The target is the acyl-CoA thioester hydrolase YbgC from Planctomycetota.

Target sequence: MLSEHSTELRVRYDECDPMGLVHHSNYLRYMEIARTELFRASGGNYRDLEASGLFVVVVRIECNYRQPAKYDDLLTIHVQIDRVTEAKIEQSYRVERDGLSLLTAKITLAVINSAGRPQRIPDSLR

Starting antibody Fv, with each chain numbered sequentially: VH: QVQLQQWGAGLLKPSETLSLTCAVYGGSFIKYHYSWIRQPPGKGLEWIGEIYYKGTTNYNPSLKSRVTMSVDTSKNQFSLKVSSVTAADTAVYFCARLRSVFSTIDVWGKGTTVTVSS VL: QSVLTQPPSASGTPGQRVSISCSGSSSNIGIEFVWWYQQLPGTAPKLLIFTDYKRPSGVPDRFSGSKSGTSASLAISGLRSEDEADYYCAAREENTEPVVFGTGTKVTVL

Predicted starting complex, target first:
């Protein structure tokens, strides 16, 4: 499992308010894209993981909003695996525009089965 | 084996401009942040600022009025200028690369001693 | 004008545990990652700890970092003569993100 990854994405018109600023909720989607691409770059696939009956879920999100992103900005979303315990994955995120920090975040993930019961973090995510 | 090599004039007179350059070898230049840090004789480390490979800068507020950083992506180099130097600018100057925005500075240059006479 | 405050010195005998404190504020250590650097005499600093507690490859596990509130700590267990060096904490300041270094701690091995 790679310890970190970066993903570029362009802010789309429908992600913004009438002033052209990204609504704060859309950063959660950007971060989800980044962690999905981290797993892909590590040789993994969430679809295959889910077909095996394991689902990654968010337990906690902490965000610090520093400056807004705007329509048509090219964002770089950085994700790092901070720690993997038996039950949780702790990650850190930074969203940049041309090297300027727009947002930092910490996200805690867990794994559940199809019945919603907590599972040990599988080796493919370690 | 990423390495940083740095050079520039080591002896200056008051009011001159300090100019240092750092080159990156053995790894990618693009998509990194780069920094300059200085250390006066017998004292601690002082962060001067950083520059993204695309040119975005962030300077120490106490030095911002005298500091300019630049990049030359065609040469894998970044540079520092400090204008209007005084004896207080005498220090060892280090260039550095940030491995990622999370792991901060992971590679340091060997340092350049800069002495401002008087 | 943020300052990360460290004790100016610490000492121990070979095999002992030495801890170095780093006191900051809610605008740096309280919300930002803490980094630790070792500077051997006459050399450039070397990264010891990032992300409050993580060790880069090649750093022995006798070096450990921790953080509580607005303070951080570096611990050196099994102290060795080669650990005699200056140690600096560092963190970014929240809004403008300058890197602030700690005042530095000289570790002496007795």
């Amino acid at each position: 499992m790679l310890s970190e990854h970066s993903t570029e994405l362009r802010v789309r018109y429908d992600e913004c308010d009438p002033m052209g600023l990204v609504h704060h909720s859309n950063y959660l989607r950007y971060m989800e894209i980044a962690r999905t691409e981290l797993f892909r770059a590590s040789g993994g696939n969430y679809r295959d993981l889910e077909a095996s009956g394991l689902f990654v879920v968010v337990v906690r999100i902490e965000c610090n909003y520093r400056q807004p992103a705007k329509y048509d900005d090219l964002l770089t979303i950085h994700v790092q695996i901070d720690r993997v315990t038996e039950a949780k994955i702790e990650q850190s995120y930074r969203v940049e525009r041309d090297g300027l920090s727009l947002l930092t975040a910490k996200i805690t993930l867990a794994v559940i089965n199809s019945a919603g019961r907590p599972q040990r973090i599988p080796d493919s995510l370690r | 084996q990423v390495q940083l090599q740095q050079w520039g004039a080591g002896l200056l007179k008051p009011s001159e401009t300090l100019s240092l350059t750092c080159a990156v070898y053995g790894g990618s230049f693009i998509k990194y942040h780069y920094s300059w840090i200085r250390q006066p004789p017998g004292k601690g480390l002082e962060w001067i600022g950083e520059i993204y490979y695309k040119g975005t800068t962030n300077y120490n507020p106490s030095l911002k009025s005298r500091v300019t950083m630049s990049v030359d992506t065609s040469k894998n180099q970044f540079s520092l200028k400090v204008s209007s130097v005084t004896a207080a600018d005498t220090a060892v100057y280090f260039c550095a690369r940030l491995r990622s925005v999370f792991s901060t500075i992971d590679v340091w240059g060997k340092g350049t001693t800069v002495t401002v006479s008087s | 004008q943020s300052v990360l405050t460290q004790p100016p010195s610490a000492s121990g005998t070979p095999g002992q545990r030495v801890s170095i404190s780093c006191s900051g504020s809610s605008s740096n250590i309280g919300i930002e990652f803490v980094w630790w650097y070792q500077q051997l005499p006459g050399t450039a600093p070397k990264l010891l700890i990032f992300t409050d507690y993580k060790r880069p490859s090649g750093v022995p596990d006798r070096f450990s970092g921790s953080k509580s509130g607005t303070s951080a700590s570096l611990a050196i267990s099994g102290l060795r003569s080669e650990d005699e060096a200056d140690y600096y904490c560092a963190a970014r300041e929240e809004n403008t993100e300058p890197v602030v270094f700690g005042t530095g701690t000289k570790v002496t091995v007795l």

All structures and binding outcomes here are computed predictions, and none comes from an experiment.

Q: What does heavy Y52H/F102L do to the starting design?

A: The variant is predicted to bind more weakly. In the start, heavy Y52 rests on target loop residues D98 and G99, while heavy F102 spans target strand residues H78 to Q80 and S92 to R94. Smaller side chains may cover these surfaces less well, but the variant cannot be placed reliably and neither mutation is isolated. The start remains the running best.

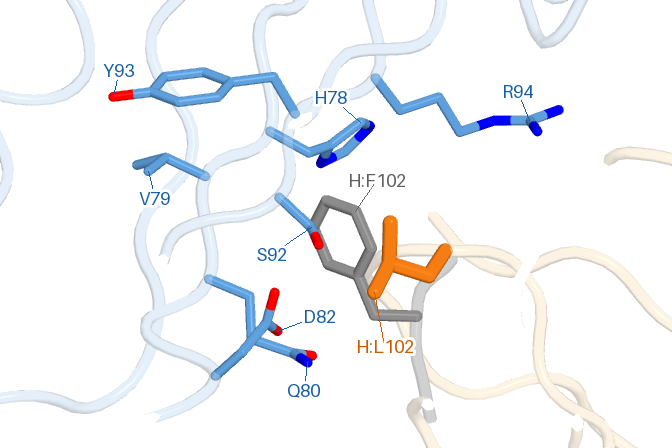
Heavy F102L near target H78, Q80, S92 and R94, with the old side chain gray, the new one orange and target residues blue. The close-ups each come from a single predicted structure, whose polar contacts are dashed; only those that persist from model to model count as bonds in the text.

Q: How does heavy Y52F/T56N fare?

A: It is predicted to bind much more weakly than the start. Phenylalanine keeps the ring at heavy 52 but drops the hydroxyl, and asparagine replaces a threonine that hydrogen-bonds to the backbone of target D98. Both could disturb the hold of CDR-H2 on this loop, though the modelled complex is too uncertain to show how.

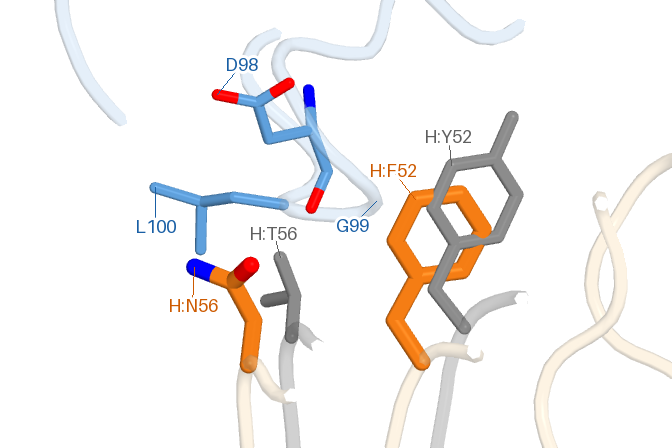
Heavy Y52F/T56N beside target D98, G99 and L100.

Q: What about heavy T56M/S100G?

A: Much weaker binding is predicted. Each mutation removes a hydroxyl from a hydrogen-bonding residue: heavy T56 bonds to the target D98 backbone, and heavy S100 to target E4. Glycine may also loosen CDR-H3, but there is no dependable structure of the variant to support either explanation.

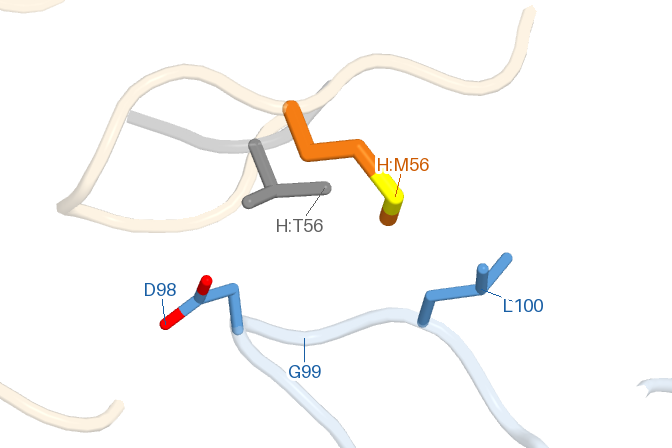
Heavy T56M with target D98, G99 and L100.

Q: What happens with heavy Y52S alone?

A: This variant is predicted to bind far more weakly. Its position on the target is unresolved, but serine is probably too short to cover target D98 and G99 as tyrosine does. Having no side chain, a glycine such as target G99 exposes backbone on which a flat ring can lie.

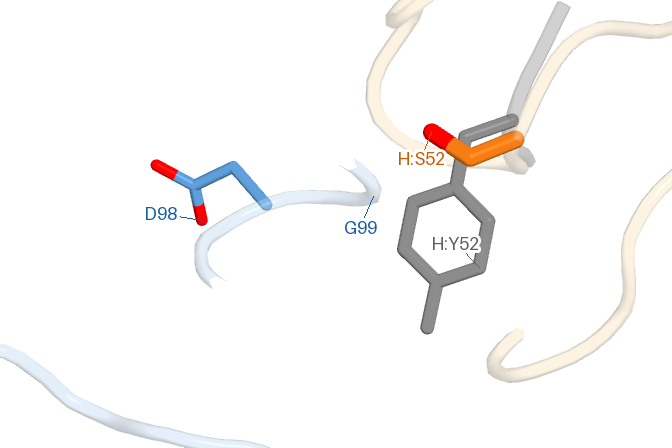
Heavy Y52S next to target D98 and G99.

Q: What is the effect of heavy S100E/S103K?

A: The pair is predicted to bind far more tightly and becomes the running best. Heavy 100 gives up its hydrogen bond to target E4, lies against target H78 and bonds through its backbone to target R94. Heavy 103, which only grazed target Q80, now leans on target R94 despite their shared positive charge.

Nearby, heavy V101 trades packing against target R94 for a backbone hydrogen bond to it and reaches target E4. Heavy H33 gains a bond to the target G99 backbone, while heavy F102 loses target H78 and V79. The benefit may come from CDR-H3 settling around target R94, though neither mutation can be credited alone.

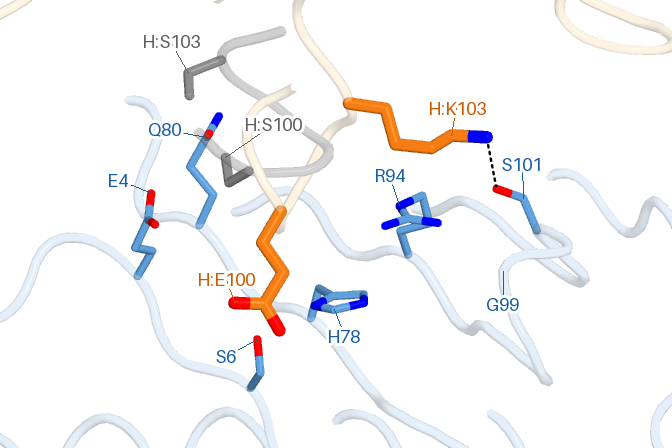
Heavy S100E/S103K among target E4, H78, Q80 and R94.

Q: How does light T51Y compare with this running best?

A: It is predicted to bind much more weakly and is dropped. Light T51 hydrogen-bonds to target Q80 and sits against target D82. Tyrosine keeps only a packing contact with target Q80, and light K54 also loses touch with target D82. The ring may be too bulky to let CDR-L2 sit close to this strand.

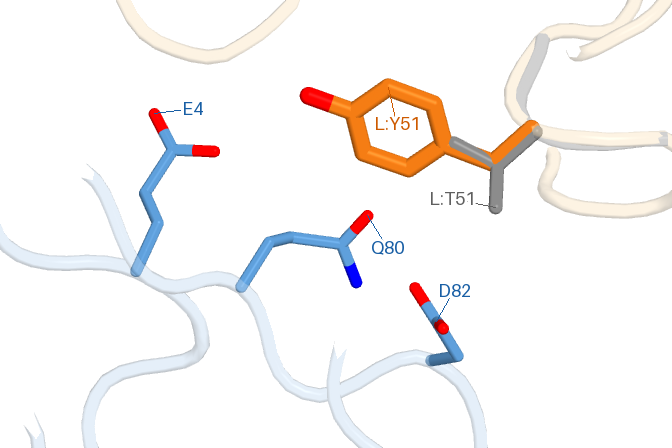
Light T51Y with target E4, Q80 and D82.

Q: What does heavy V101F do?

A: The prediction is for far weaker binding. Phenylalanine keeps the valine's contacts with target E4 and H78 and its backbone bond to target R94, and adds target H5 and S6. Light K67 also comes near the like-charged target K106. These contacts do not clearly explain the loss, but they show that touching more of the target need not help.

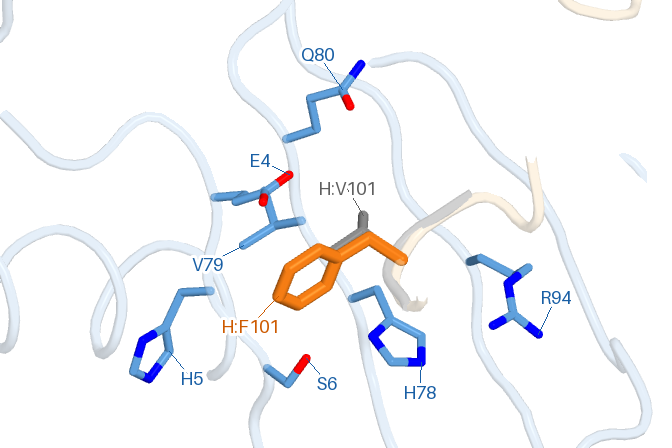
Heavy V101F near target E4, H5, S6, H78 and R94.

Q: And heavy F102M?

A: This variant is predicted to bind more tightly, so the mutation is carried forward. Methionine retains the ring's contacts with target Q80, S92 and Y93 but leaves target R94, and light E97 loses its hydrogen bond to target S101. No new contact accounts for the gain. A flexible hydrophobic chain may simply fit these strands more comfortably than a rigid ring.

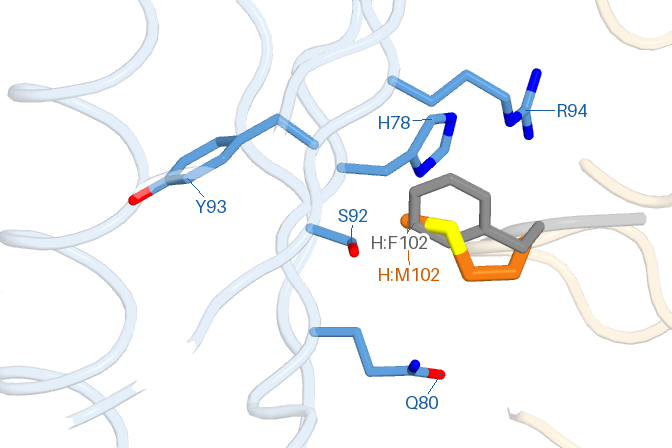
Heavy F102M with target H78, Q80, S92, Y93 and R94.

Q: What follows from heavy T56I/light Y53R?

A: It is predicted to bind more weakly than the running best. Isoleucine still touches target D98 but cannot make the threonine's hydrogen bond. Light Y53 lies against target R83 and bonds to the backbone of target D82 and R83, whereas arginine loses these contacts and brings a positive charge near target R83. Light K67 also approaches target K106. Either mutation could be responsible.

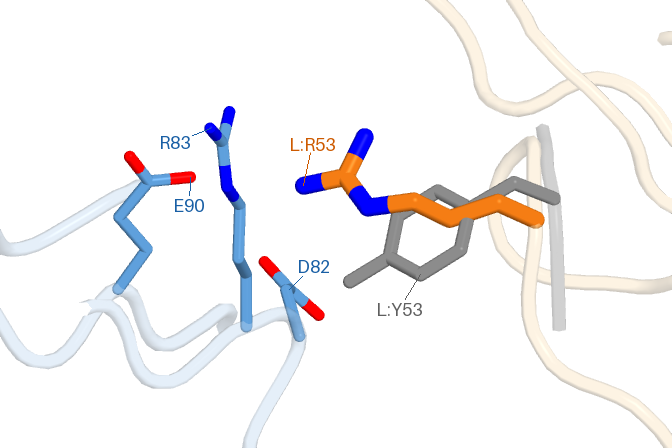
Light Y53R near target D82, R83 and E90.

Q: How does heavy R99K/light K54R turn out?

A: It is predicted to bind about as tightly as the running best, which stays unchanged. Heavy R99 only brushes target E4, and lysine there makes no lasting contact. Light 54 keeps its bond to the target I81 backbone and exchanges contact with target D82 for a hydrogen bond to target S3. Heavy V101 also reaches target Q80. Both mutations preserve charge, and their effects may be small or may cancel.

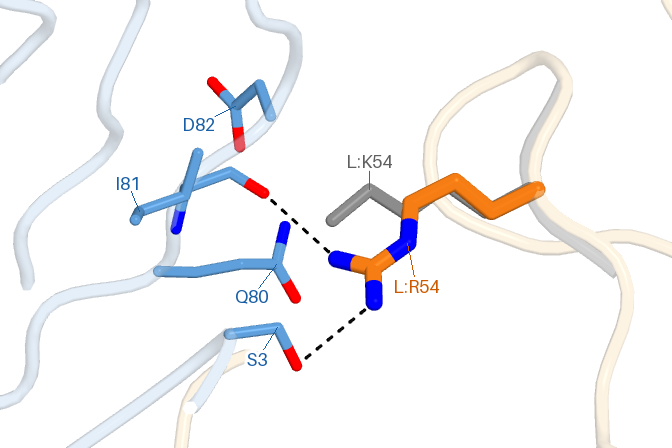
Light K54R beside target S3, Q80, I81 and D82.

Q: What does heavy Y52N change?

A: Binding is predicted to be far weaker. Asparagine does not maintain the tyrosine's contacts with target D98 and G99, and the antibody shifts. Heavy H33 lets go of target G99, and heavy K54 loses its salt bridge to target D98. Salt bridges gained from heavy R99 to target E4 and from light D52 to target K106 do not compensate, which suggests that the tyrosine helps position its neighbours on the loop.

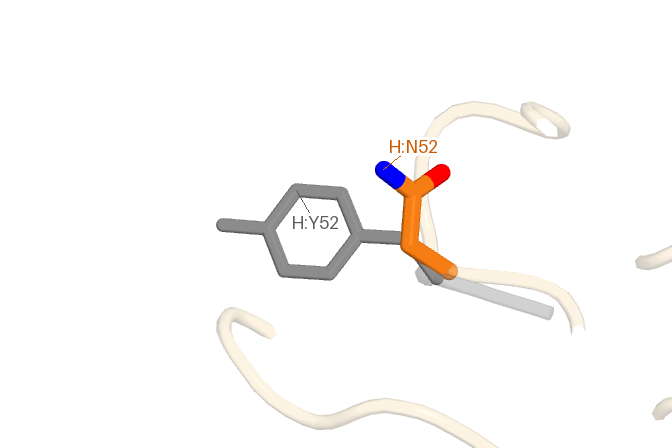
Heavy Y52N, with the old binder laid onto the new pose.

Q: What is the outcome of heavy E100L?

A: The variant is predicted to bind much more weakly. Leucine keeps the contact with target H78 and the backbone bond to target R94, so the local contacts do not explain it. Further away, the links from heavy K54 to target D98, heavy M102 to target Q80 and light Y53 to the target D82 backbone give way to new ones with target R94, K106 and E90. Glutamate may help offset the positive charges of heavy K103 and target R94.

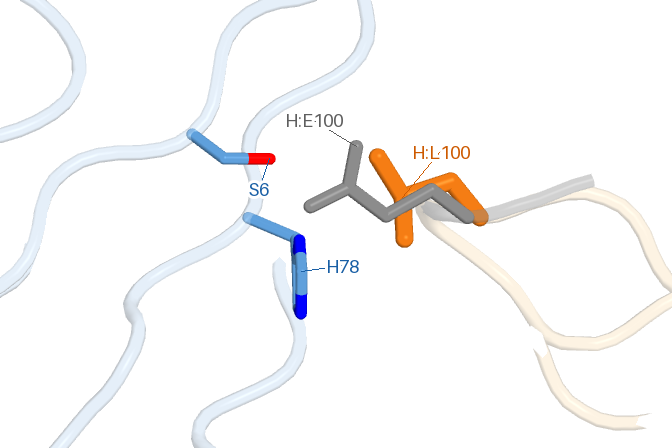
Heavy E100L next to target S6 and H78.

Q: How does light T51Y behave with heavy M102 in place?

A: Again it is predicted to bind far more weakly. This time tyrosine does hydrogen-bond to target Q80, but light 51 and K54 both lose their packing against target D82. Light Y53 also loses its bond to the target D82 backbone and its packing against target R83. Crowding of CDR-L2 fits both T51Y variants better than a missing bond to target Q80 does.

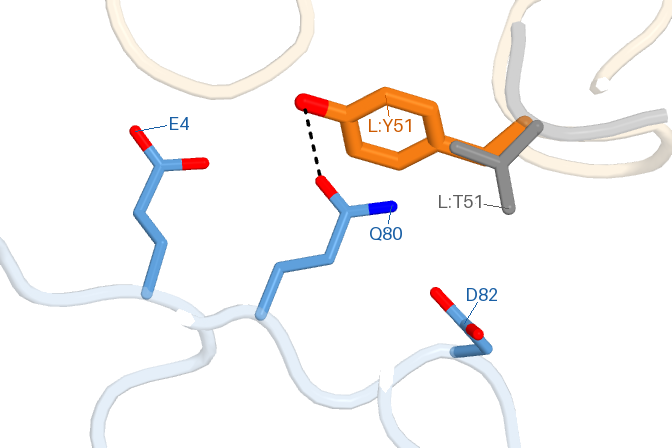
Light T51Y beside target E4, Q80 and D82.

Q: What about light F33H/Y53H?

A: Tighter binding is predicted, and both mutations join the running best. Light F33 lies against target D82 and S92, whereas histidine, a ring with polar nitrogens, hydrogen-bonds to target S92. Light H53 keeps the bond to the target D82 backbone and the packing against target R83, losing the bond to the latter's backbone. Light E97 regains its bond to target S101, and light K67 nears target K106. Small polar rings may suit this patch, though their separate contributions are unknown.

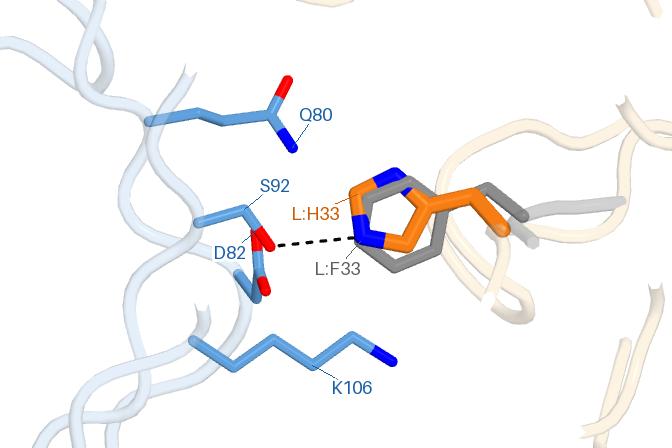
Light F33H among target Q80, D82, S92 and K106.

Q: What happens with heavy Y52R/light T51R?

A: It is predicted to bind far more weakly than the running best. Long, charged side chains replace both the ring on target D98 and G99 and the compact threonine at target Q80 and D82. No trustworthy pose emerges, so the new contacts are unknown, but the result agrees with the other substitutions at both positions.

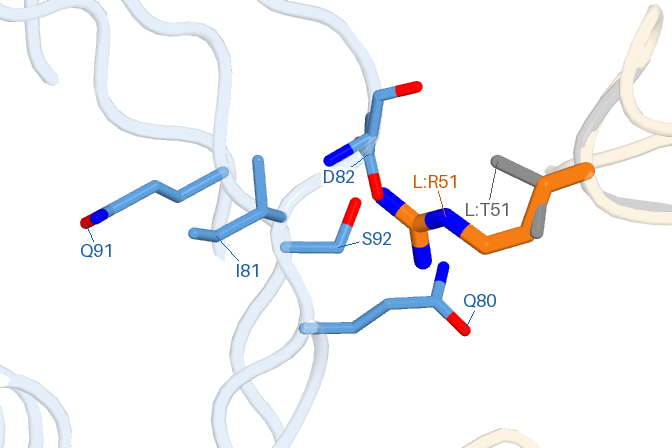
Light T51R, laid onto the earlier design's pose, near target Q80, I81, D82, Q91 and S92.

The best design overall carries heavy S100E/F102M/S103K and light F33H/Y53H. It is predicted to bind far more tightly than the start, and its interface is modelled with confidence.

Final sequence: VH: QVQLQQWGAGLLKPSETLSLTCAVYGGSFIKYHYSWIRQPPGKGLEWIGEIYYKGTTNYNPSLKSRVTMSVDTSKNQFSLKVSSVTAADTAVYFCARLREVMKTIDVWGKGTTVTVSS VL: QSVLTQPPSASGTPGQRVSISCSGSSSNIGIEHVWWYQQLPGTAPKLLIFTDHKRPSGVPDRFSGSKSGTSASLAISGLRSEDEADYYCAAREENTEPVVFGTGTKVTVL

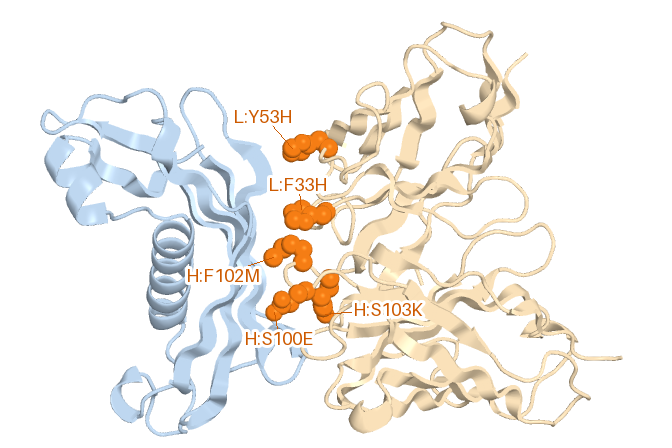
The whole final complex, with the target pale blue, the binder pale orange and side chains that differ from the start as orange spheres.

The predictions favor a binder that holds both the target's strands and its loop at D98 and G99. On that loop, they favor tyrosine at heavy 52, supported by hydrogen bonds to the target backbone from heavy H33 and T56, although the threonine is only ever replaced alongside another mutation.

On the strands, they favor a CDR-H3 whose backbone bonds to target R94. Glutamate at heavy 100 is paired with lysine at heavy 103, a compact valine at heavy 101 meets target E4 and H78, and a flexible methionine at heavy 102 covers target Q80, S92 and Y93. From the light chain, they favor a small, polar threonine at 51 beside target Q80 and D82, and histidines at 33 and 53, taken together, bonding to target S92 and the target D82 backbone.

The changes to avoid are small polar residues at heavy 52, bulk at light 51 or heavy 101, leucine in place of heavy E100 and, less certainly, a positive charge facing target R83. In these models, the fit of each side chain appears to matter more than how many target residues it touches.